The starting design is a nanobody directed against a bacterial guanylate cyclase domain-containing protein. Its CDR loops lie across a helical surface of the target, while part of its framework meets a neighboring loop. Every structure and every verdict on binding here is computed, not measured.

Target sequence: MPLFPESNESDELESKQLLERFSNIDFANESTELKSESKQLLERIKRTNNIDSVKQPRTLYSYMSESPPEGEVREASILFVNLYGVDRLTQHMKTATRVELLNHFFEVMVTAIFENRGTLDKYIGSAIMAVFNSPLPLEDHALMAIKTALAMRDRLPDVNSHWFPDEQQPLTIGIGINTDQVFCGDVGSSKRMEFTAVGHGVNVANHLSQQSPHYGCDILIGQKTYQSCAESIQVRERDSTQLKPEGTRFNVYELIGLLDAT

Starting design: QVQLVESGGGLVQPGGSLRLSCVASGFTVSTGPINWFRQAPGKEREFVAGVSGYSGLTYYADSVKGRFTVSRDDAKNTVYLQMNSLKPEDTGVYYCKRPPYSRYPDLWGQGTQVTVSS

Predicted complex (target, then binder):
């Protein structure tokens, strides 16, 4: 009888491939409950990772959600913010000082997320992922994501003026927002679970955040995000972008600001 | 039109005090940081002190810490620089600046002269 759970390279590779497949699913046509194919894939991932949902404690966010323990498909607005210029501007800084700078940046960005009822999903290096309408419901989640991005853009100068008051080419950010049906639930291994959003719609938000510098702007939003807020926001339509080599192009919008409330 | 206008400079003896004002027009001063810079004759412009837009935090160059204080009056759309315990090396033209961000370029005031001499 083995004293410890078994794992091997074959199981780890299969798990990574299955998670990649799941994270690429377009949930746009799925209801709150997963379609049979998506459900089967999720169950296979759980078996490959030795996850027994009866024995695994729910994460705090999963517990706080009012969704099933296995997660659900839900419309959400996903925001990514990337920070640019850190390496160039900090190459002469001590490591401790560079950490202080990054923590200041994170504090400013995360405060904007929480002020607008968003959820801080995770840090990805110097990037941040936020989710609106999960784990807790948020009726105007697309507009709240918009307001968050505008606050992030408008507050970045506080970071730059504190750390680089003489700099002509300071830190910049790229923000992407997309609104779509996404899977929200605990994802991971028996050793590390995290509540998060996954699916094609999440990948679109990430892509938009990476593309904003190429458009010469700070904030790009997807079509559904724009359509949900069209009466409240000013945008500039930009060229379509392609997410996959063989995929269809879709419209992206540069976010300029809010329209007057009156 | 969008602009910053400094005032309050003058001649003062070492150990004296002055209060500079930076009045913003065409935008709300609290929407972003405002920094003070100074330039002595024959020297490059250097950072002095500033205040962040959202959080209102103040920050200072080492050479002025403990002697200078930045404040902001949102009702008057004005940032102040209170300069105490002035030294001859504080002499120069003082500028306020709204740093660049997003698609907005930097914005400089025209400057106000401060002279510290006996």
């Amino acid at each position: 009888m083995p004293l410890f759970p078994e794992s091997n390279e074959s199981d780890e590779l299969e798990s990574k491939q299955l998670l990649e497949r799941f994270s690429n699913i377009d949930f746009a046509n799925e209801s709150t409950e997963l379609k049979s194919e998506s459900k089967q894939l999720l169950e296979r991932i759980k078996r490959t990772n030795n996850i027994d949902s009866v024995k695994q404690p729910r994460t705090l966010y999963s517990y706080m959600s009012e969704s099933p323990p296995e997660g659900e498909v839900r419309e959400a607005s996903i925001l990514f913010v990337n920070l640019y210029g850190v390496d160039r501007l900090t190459q002469h800084m001590k490591t401790a000082t560079r950490v202080e700078l990054l923590n200041h940046f994170f504090e400013v960005m995360v405060t904007a997320i929480f002020e607008n009822r968003g959820t801080l999903d995770k840090y990805i290096g110097s990037a941040i992922m936020a989710v609106f309408n999960s784990p807790l419901p948020l009726e105007d989640h697309a507009l709240m994501a918009i307001k968050t991005a505008l606050a992030m853009r408008d507050r970045l100068p506080d970071v730059n003026s504190h750390w680089f008051p003489d700099e002509q080419q300071p830190l910049t950010i790229g923000i992407g927002i997309n609104t779509d049906q996404v899977f929200c639930g605990d994802v991971g291994s028996s050793k590390r679970m995290e509540f998060t959003a996954v699916g094609h719609g999440v990948n679109v938000a990430n892509h938009l955040s990476q593309q904003s510098p190429h458009y010469g702007c700070d904030i790009l939003i997807g079509q559904k995000t724009y359509q949900s807020c069209a009466e409240s926001i000013q945008v500039r339509e930009r060229d379509s972008t392609q997410l996959k080599p063989e995929g269809t192009r879709f419209n992206v919008y540069e976010l300029i600001g809010l329209l007057d409330a009156t | 039109q969008v602009q910053l206008v400094e005032s309050g400079g003058g001649l003062v003896q070492p150990g004296g005090s002055l209060r500079l004002s930076c009045v913003a027009s065409g935008f709300t001063v609290s929407t972003g940081p405002i920094n003070w810079f100074r330039q002595a004759p024959g020297k490059e412009r250097e950072f002095v002190a500033g205040v962040s837009g959202y959080s209102g935090l103040t920050y200072y160059a080492d050479s002025v810490k403990g002697r200078f204080t930045v404040s902001r009056d949102d009702a008057k759309n004005t940032v102040y620089l209170q300069m105490n315990s002035l030294k001859p090396e504080d002499t120069g033209v003082y500028y306020c600046k709204r740093p660049p961000y997003s698609r907005y370029p930097d914005l400089w005031g025209q400057g106000t002269q401060v002279t510290v001499s006996s």

Residues are numbered sequentially along each chain, not by an antibody scheme. In CDR2, Ser52, Gly53 and Tyr54 gather around the target's Asp158, and Tyr59 lies against its Ser161 and His162. Pro33 of CDR1 rests on the target's Pro157 and Ser161, and framework residues Phe37 and Phe47 meet its Pro165. CDR3 reaches the target's Asp154, Pro157 and Asp218. This design is the first reference, and each trial modifies the current reference.

Trial 1 makes the substitution Y54E. Tyr54 hydrogen-bonds to the target's Glu115, leans on Arg155 and bonds through its backbone to Asp158. Predicted affinity decreases sharply, and no reliable pose emerges. Glutamate probably suffers both from losing the ring and from bringing negative charge near two target carboxylates.

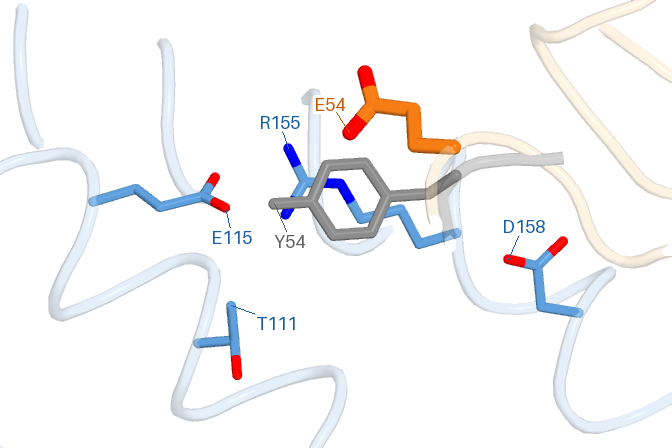
Y54E overlaid on the reference pose near Glu115, Arg155 and Asp158, with the old side chain gray, the new one orange and target residues blue. The close-ups each come from a single predicted structure, whose polar contacts are dashed; only those that persist from model to model count as bonds in the text.

Trial 2 combines Y54N, at the same tyrosine, with R103F, where the CDR3 arginine only grazes the target's Ile256. The pair is predicted to be highly deleterious, and the complex cannot be modelled with confidence. Losing the ring at 54 is a plausible cause, though the two substitutions cannot be separated.

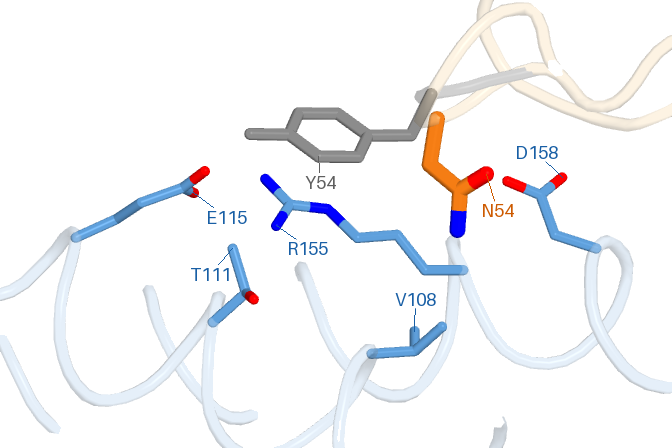
Y54N overlaid on the reference pose, with the target's Val108, Thr111, Glu115, Arg155 and Asp158.

Trial 3 tests Y59D. Tyr59 hydrogen-bonds to the target's Ser161 and covers both it and His162. The variant is predicted to bind far worse and has no dependable pose. Aspartate is probably too short to supply either the bond or the broad contact.

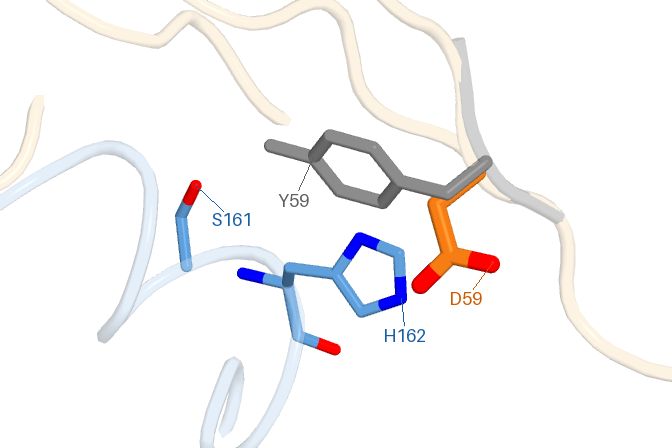
Y59D overlaid on the reference pose beside the target's Ser161 and His162.

Trial 4 introduces Y54W, replacing the tyrosine that touches the target's Glu115, Arg155 and Asp158. The change is predicted to be neutral, and the reference stands. Tryptophan gives up the Glu115 bond but lies against the target's Val108, Thr111 and Arg155, and keeps the backbone bond to Asp158. Binder residues Phe37 and Ser55 also gain contacts with Asp166 and Asp158, respectively. An aromatic surface seems to matter more here than the hydroxyl.

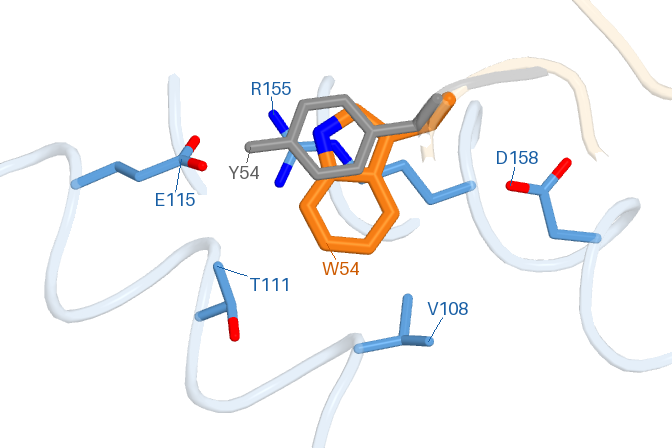
Y54W among the target's Val108, Thr111, Glu115, Arg155 and Asp158.

Trial 5 joins N35Y, S102H and R103D. Asn35 lightly touches the target's Ser161 and Pro165, Ser102 hydrogen-bonds to Asp218, and Arg103 brushes Ile256. The set is strongly disfavored by the calculation, which finds no convincing pose. Tyr35 might crowd the interface, or Asp103 might be repelled by the target's Asp218.

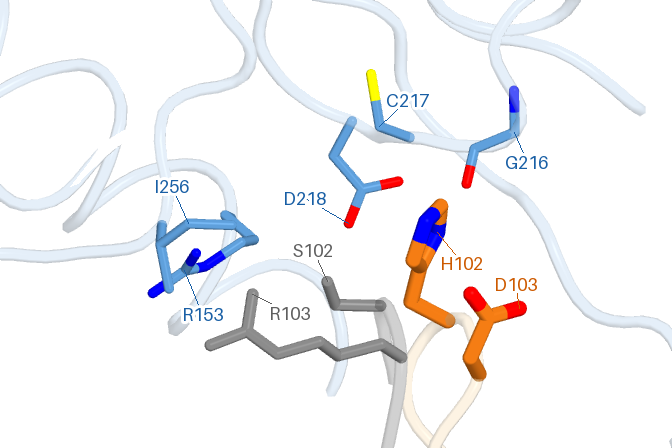
S102H and R103D overlaid on the reference pose near the target's Arg153, Asp218 and Ile256.

Trial 6 brings together S52K, Y54E and Y101W. Ser52 sits against the target's Asp158, Tyr54 against Arg155, and Tyr101 against Asp154 and Pro157. The result is predicted to be very harmful, with the pose left uncertain. Y54E has this effect alone, so little can be learned about its companions.

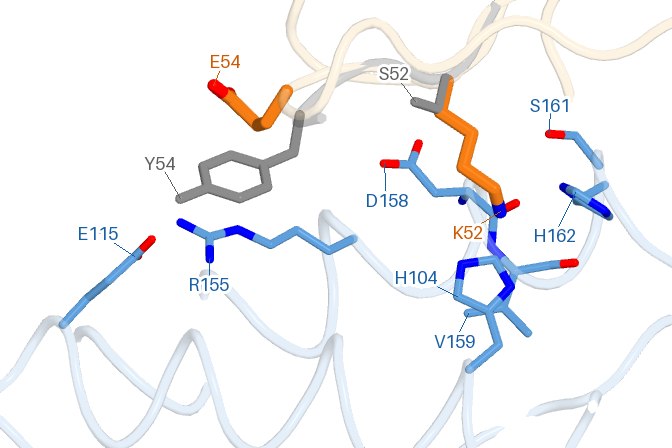
Y54E and S52K overlaid on the reference pose near the target's Glu115, Arg155 and Asp158.

Trial 7 makes P33N, S52R and Y101E, altering residues that together touch the target's Asp154, Pro157, Asp158 and Ser161. Predicted affinity falls steeply, and no trustworthy complex forms. Arginine could complement Asp158 in charge, but may be too large for the serine's space. Either other substitution could also be responsible.

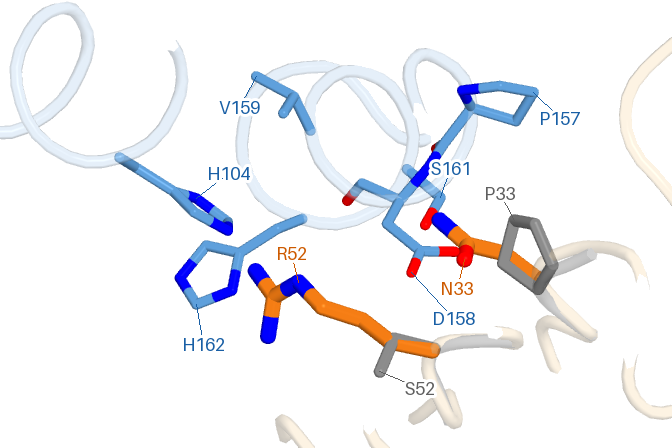
P33N and S52R overlaid on the reference pose near the target's Pro157, Asp158 and Ser161.

Trial 8 pairs S55N with S102H. Ser55 makes only glancing contact with the target's Asp158, while Ser102 bonds to Asp218. The pair is predicted to be beneficial and becomes the reference. His102 rests against the target's Arg153 and hydrogen-bonds to it, Asn55 has no persistent partner, and Tyr54 loses its bond to Glu115. The Arg153 contact may explain the gain, but neither substitution is tested alone.

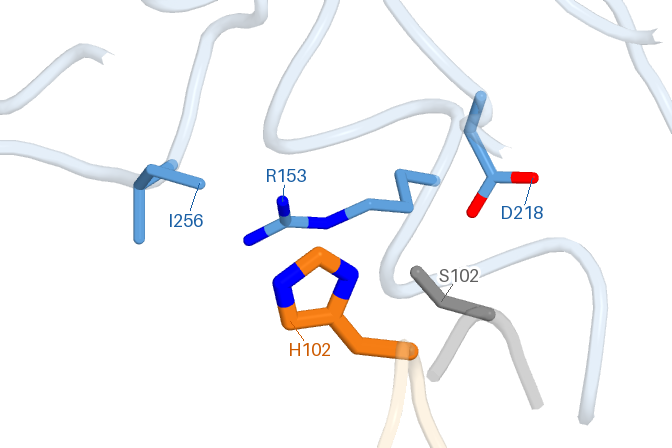
S102H with the target's Arg153, Asp218 and Ile256.

Trial 9 tests P33L. In the reference, Pro33 nestles against the target's Pro157, Asp158 and Ser161. Leucine is predicted to bind much worse, with no well-defined pose. Both residues are nonpolar, so the site probably depends on proline's compact shape or its restraint of the backbone.

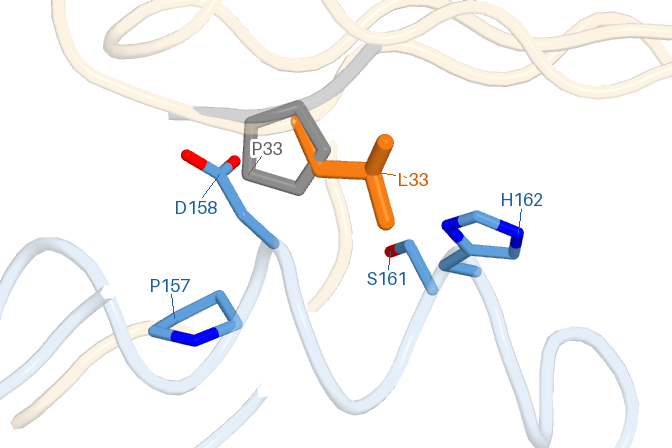
P33L overlaid on the reference pose beside the target's Pro157, Asp158, Ser161 and His162.

Trial 10 combines Y54Q and R103W. Tyr54 now lies on the target's Thr111 and Arg155, and Arg103 is near the similarly charged Arg236. The calculation strongly disfavors the pair. Gln54 keeps the Arg155 contact and the backbone bond to Asp158 but loses Thr111, while Trp103 merely skims Arg153 and Ile256. Contacts gained by the binder's Tyr59 and Tyr101 do not compensate. This again suggests a need for a ring at 54, although Trp103 may contribute.

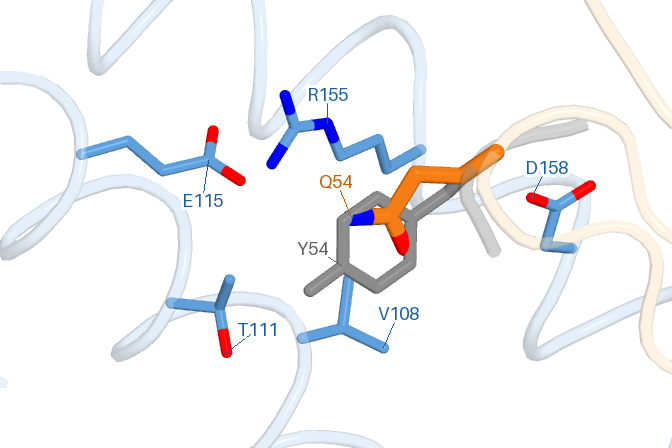
Y54Q among the target's Val108, Thr111, Glu115, Arg155 and Asp158.

Trial 11 makes Y101S, removing a tyrosine that lies against the target's Asp154 and hydrogen-bonds to it. The substitution is predicted to be helpful and is carried forward. Ser101 only brushes the target's Pro157, but Tyr59 regains its bond to Ser161 and Arg103 is no longer close to Arg236. The smaller side chain may let the rest of the binder settle more comfortably.

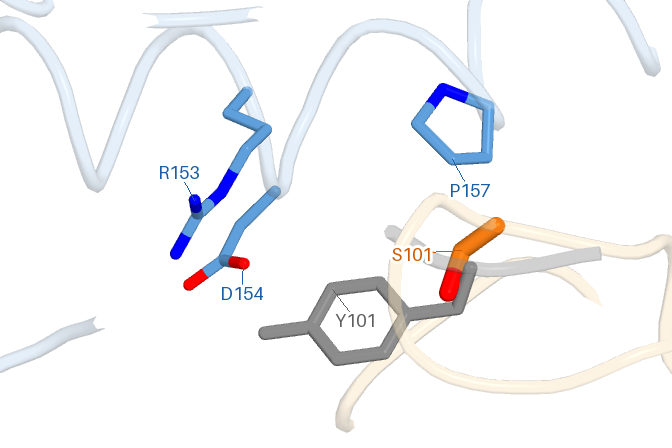
Y101S near the target's Arg153, Asp154 and Pro157.

Trial 12 tries Y104L, at a CDR3 tyrosine with no lasting target contact. It is predicted to be harmless, and the reference is unchanged. Leucine finds no partner either, consistent with a position outside the interface.

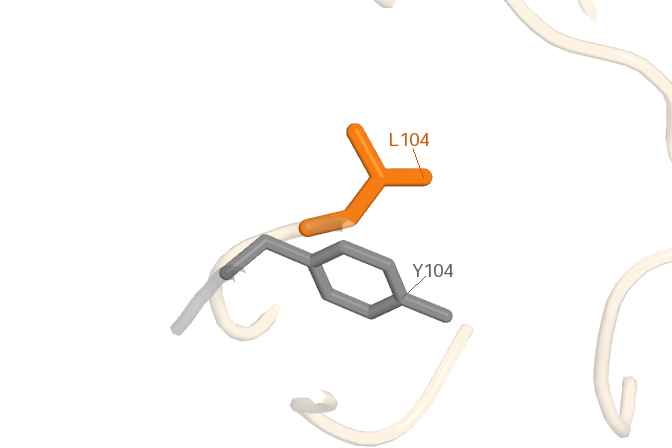
Y104L, with no target residue close enough to be drawn.

Trial 13 applies T31E, P100K and H102S. Thr31 and Pro100 only graze the target's Asp154 and Pro157, respectively, while His102 bonds to Arg153. Predicted affinity increases, and all three enter the reference. Lys100 hydrogen-bonds to the backbone of the target's Gln168, the restored Ser102 bonds to Asp218, and Arg103 now lies against Arg153. Glu31 stays marginal. Lysine's reach to an exposed loop is a plausible source of the gain, but is not isolated.

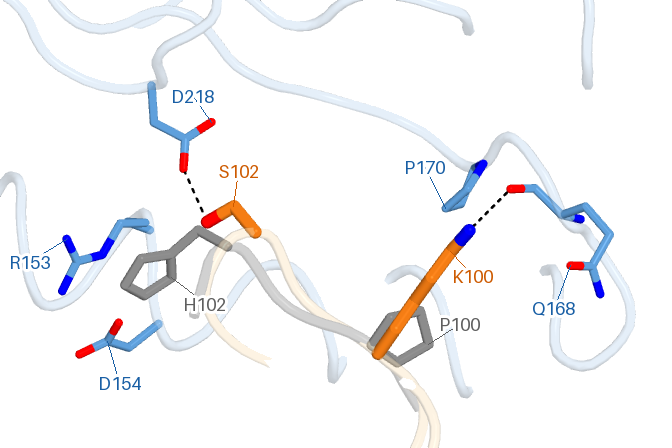
H102S and P100K with the target's Arg153, Gln168, Pro170 and Asp218.

Trial 14 tests L57I, where the CDR2 leucine lightly touches the target's His104 and His162. The change is predicted to be neutral and is not kept. Isoleucine makes no consistent contact, suggesting that those light touches contribute little.

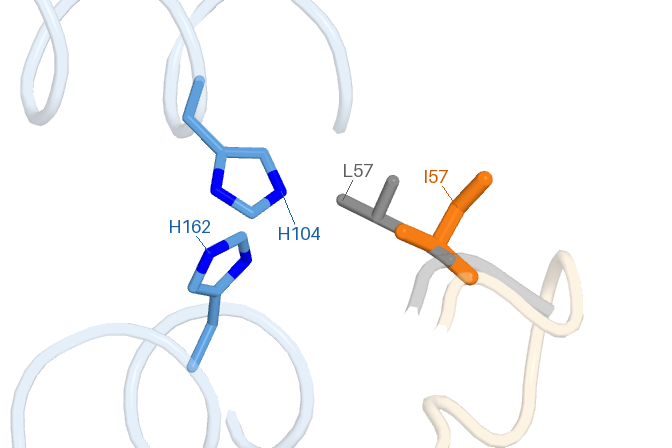
L57I near the target's His104 and His162.

Trial 15 pairs K100N with S102L, replacing the residues that bond to the target's Gln168 backbone and Asp218. The variant is predicted to bind far worse. Asn100 scarcely reaches Gln168, and Leu102 presses against the target's Cys217 and Asp218 without a hydrogen bond. Nonpolar contact seems a poor replacement for these polar links, though their separate worth is unknown.

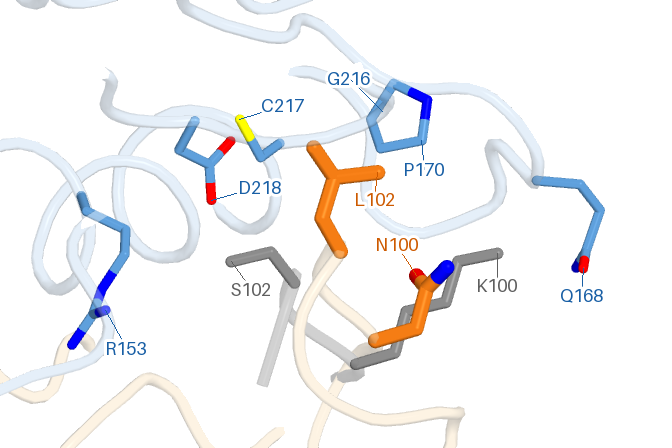
S102L and K100N with the target's Gln168, Pro170, Cys217 and Asp218.

Trial 16 combines G53R and L57Q. Gly53 bonds through its backbone to the target's Asp158, and Leu57 skims His104 and His162. The pair is predicted to be strongly deleterious. Arg53 keeps the backbone bond but lies near the target's Arg155, Gln57 remains peripheral, and Lys100 gains contact with Pro170. Repulsion between the arginines is a likely cause.

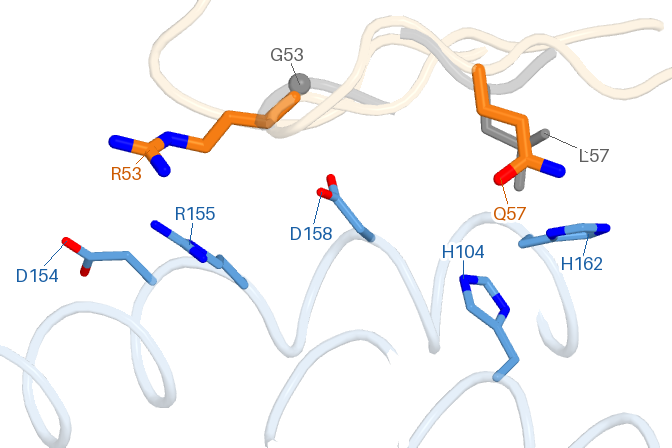
G53R and L57Q with the target's His104, Arg155, Asp158 and His162.

Trial 17 makes P33E and S52N, at two residues that both touch the target's Asp158. Predicted affinity decreases greatly, and no pose can be trusted. Both replacements are larger, and glutamate brings a like charge toward Asp158, so crowding or repulsion may be responsible.

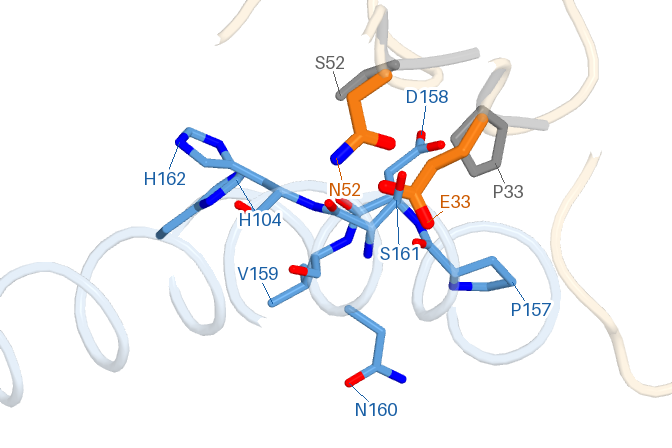
P33E and S52N overlaid on the reference pose near the target's Pro157, Asp158, Ser161 and His162.

The best design overall is the reference from trial 13, carrying T31E, S55N, P100K and Y101S, with position 102 back at serine. It is predicted to bind far better than the starting design, and its interface is modelled with confidence.

Final design: QVQLVESGGGLVQPGGSLRLSCVASGFTVSEGPINWFRQAPGKEREFVAGVSGYNGLTYYADSVKGRFTVSRDDAKNTVYLQMNSLKPEDTGVYYCKRPKSSRYPDLWGQGTQVTVSS

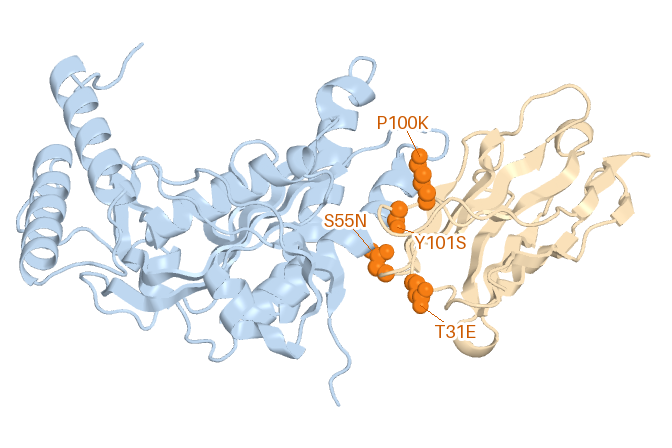
The final complex, with the target pale blue, the binder pale orange and side chains that differ from the start as orange spheres.

The predictions favor a binder that fits closely around the target's helical Pro157, Asp158, Ser161 and His162. They favor compact residues there, namely Pro33, Ser52 and Gly53, with the backbone at 53 and 54 bonding to Asp158. Position 54 suits a large aromatic, tyrosine or tryptophan, against the target's Val108 and Arg155, and Tyr59 supplies both a ring and a hydrogen bond at Ser161. Asn35 also bonds to Ser161, while Phe37 and Phe47 cover the target's Pro165.

In CDR3, the calculations favor a small residue at 101 and, as a combination, a long donor at 100 reaching the target's Gln168 and a polar residue at 102 bonding to Asp218 or Arg153. Binder positions 57 and 104 tolerate the nonpolar swaps tried. The changes to avoid, on these predictions, are replacing the ring at 54 or 59 with a smaller polar or acidic side chain, enlarging Pro33 and, less certainly, adding bulk at 52 or positive charge at 53 beside the target's Arg155.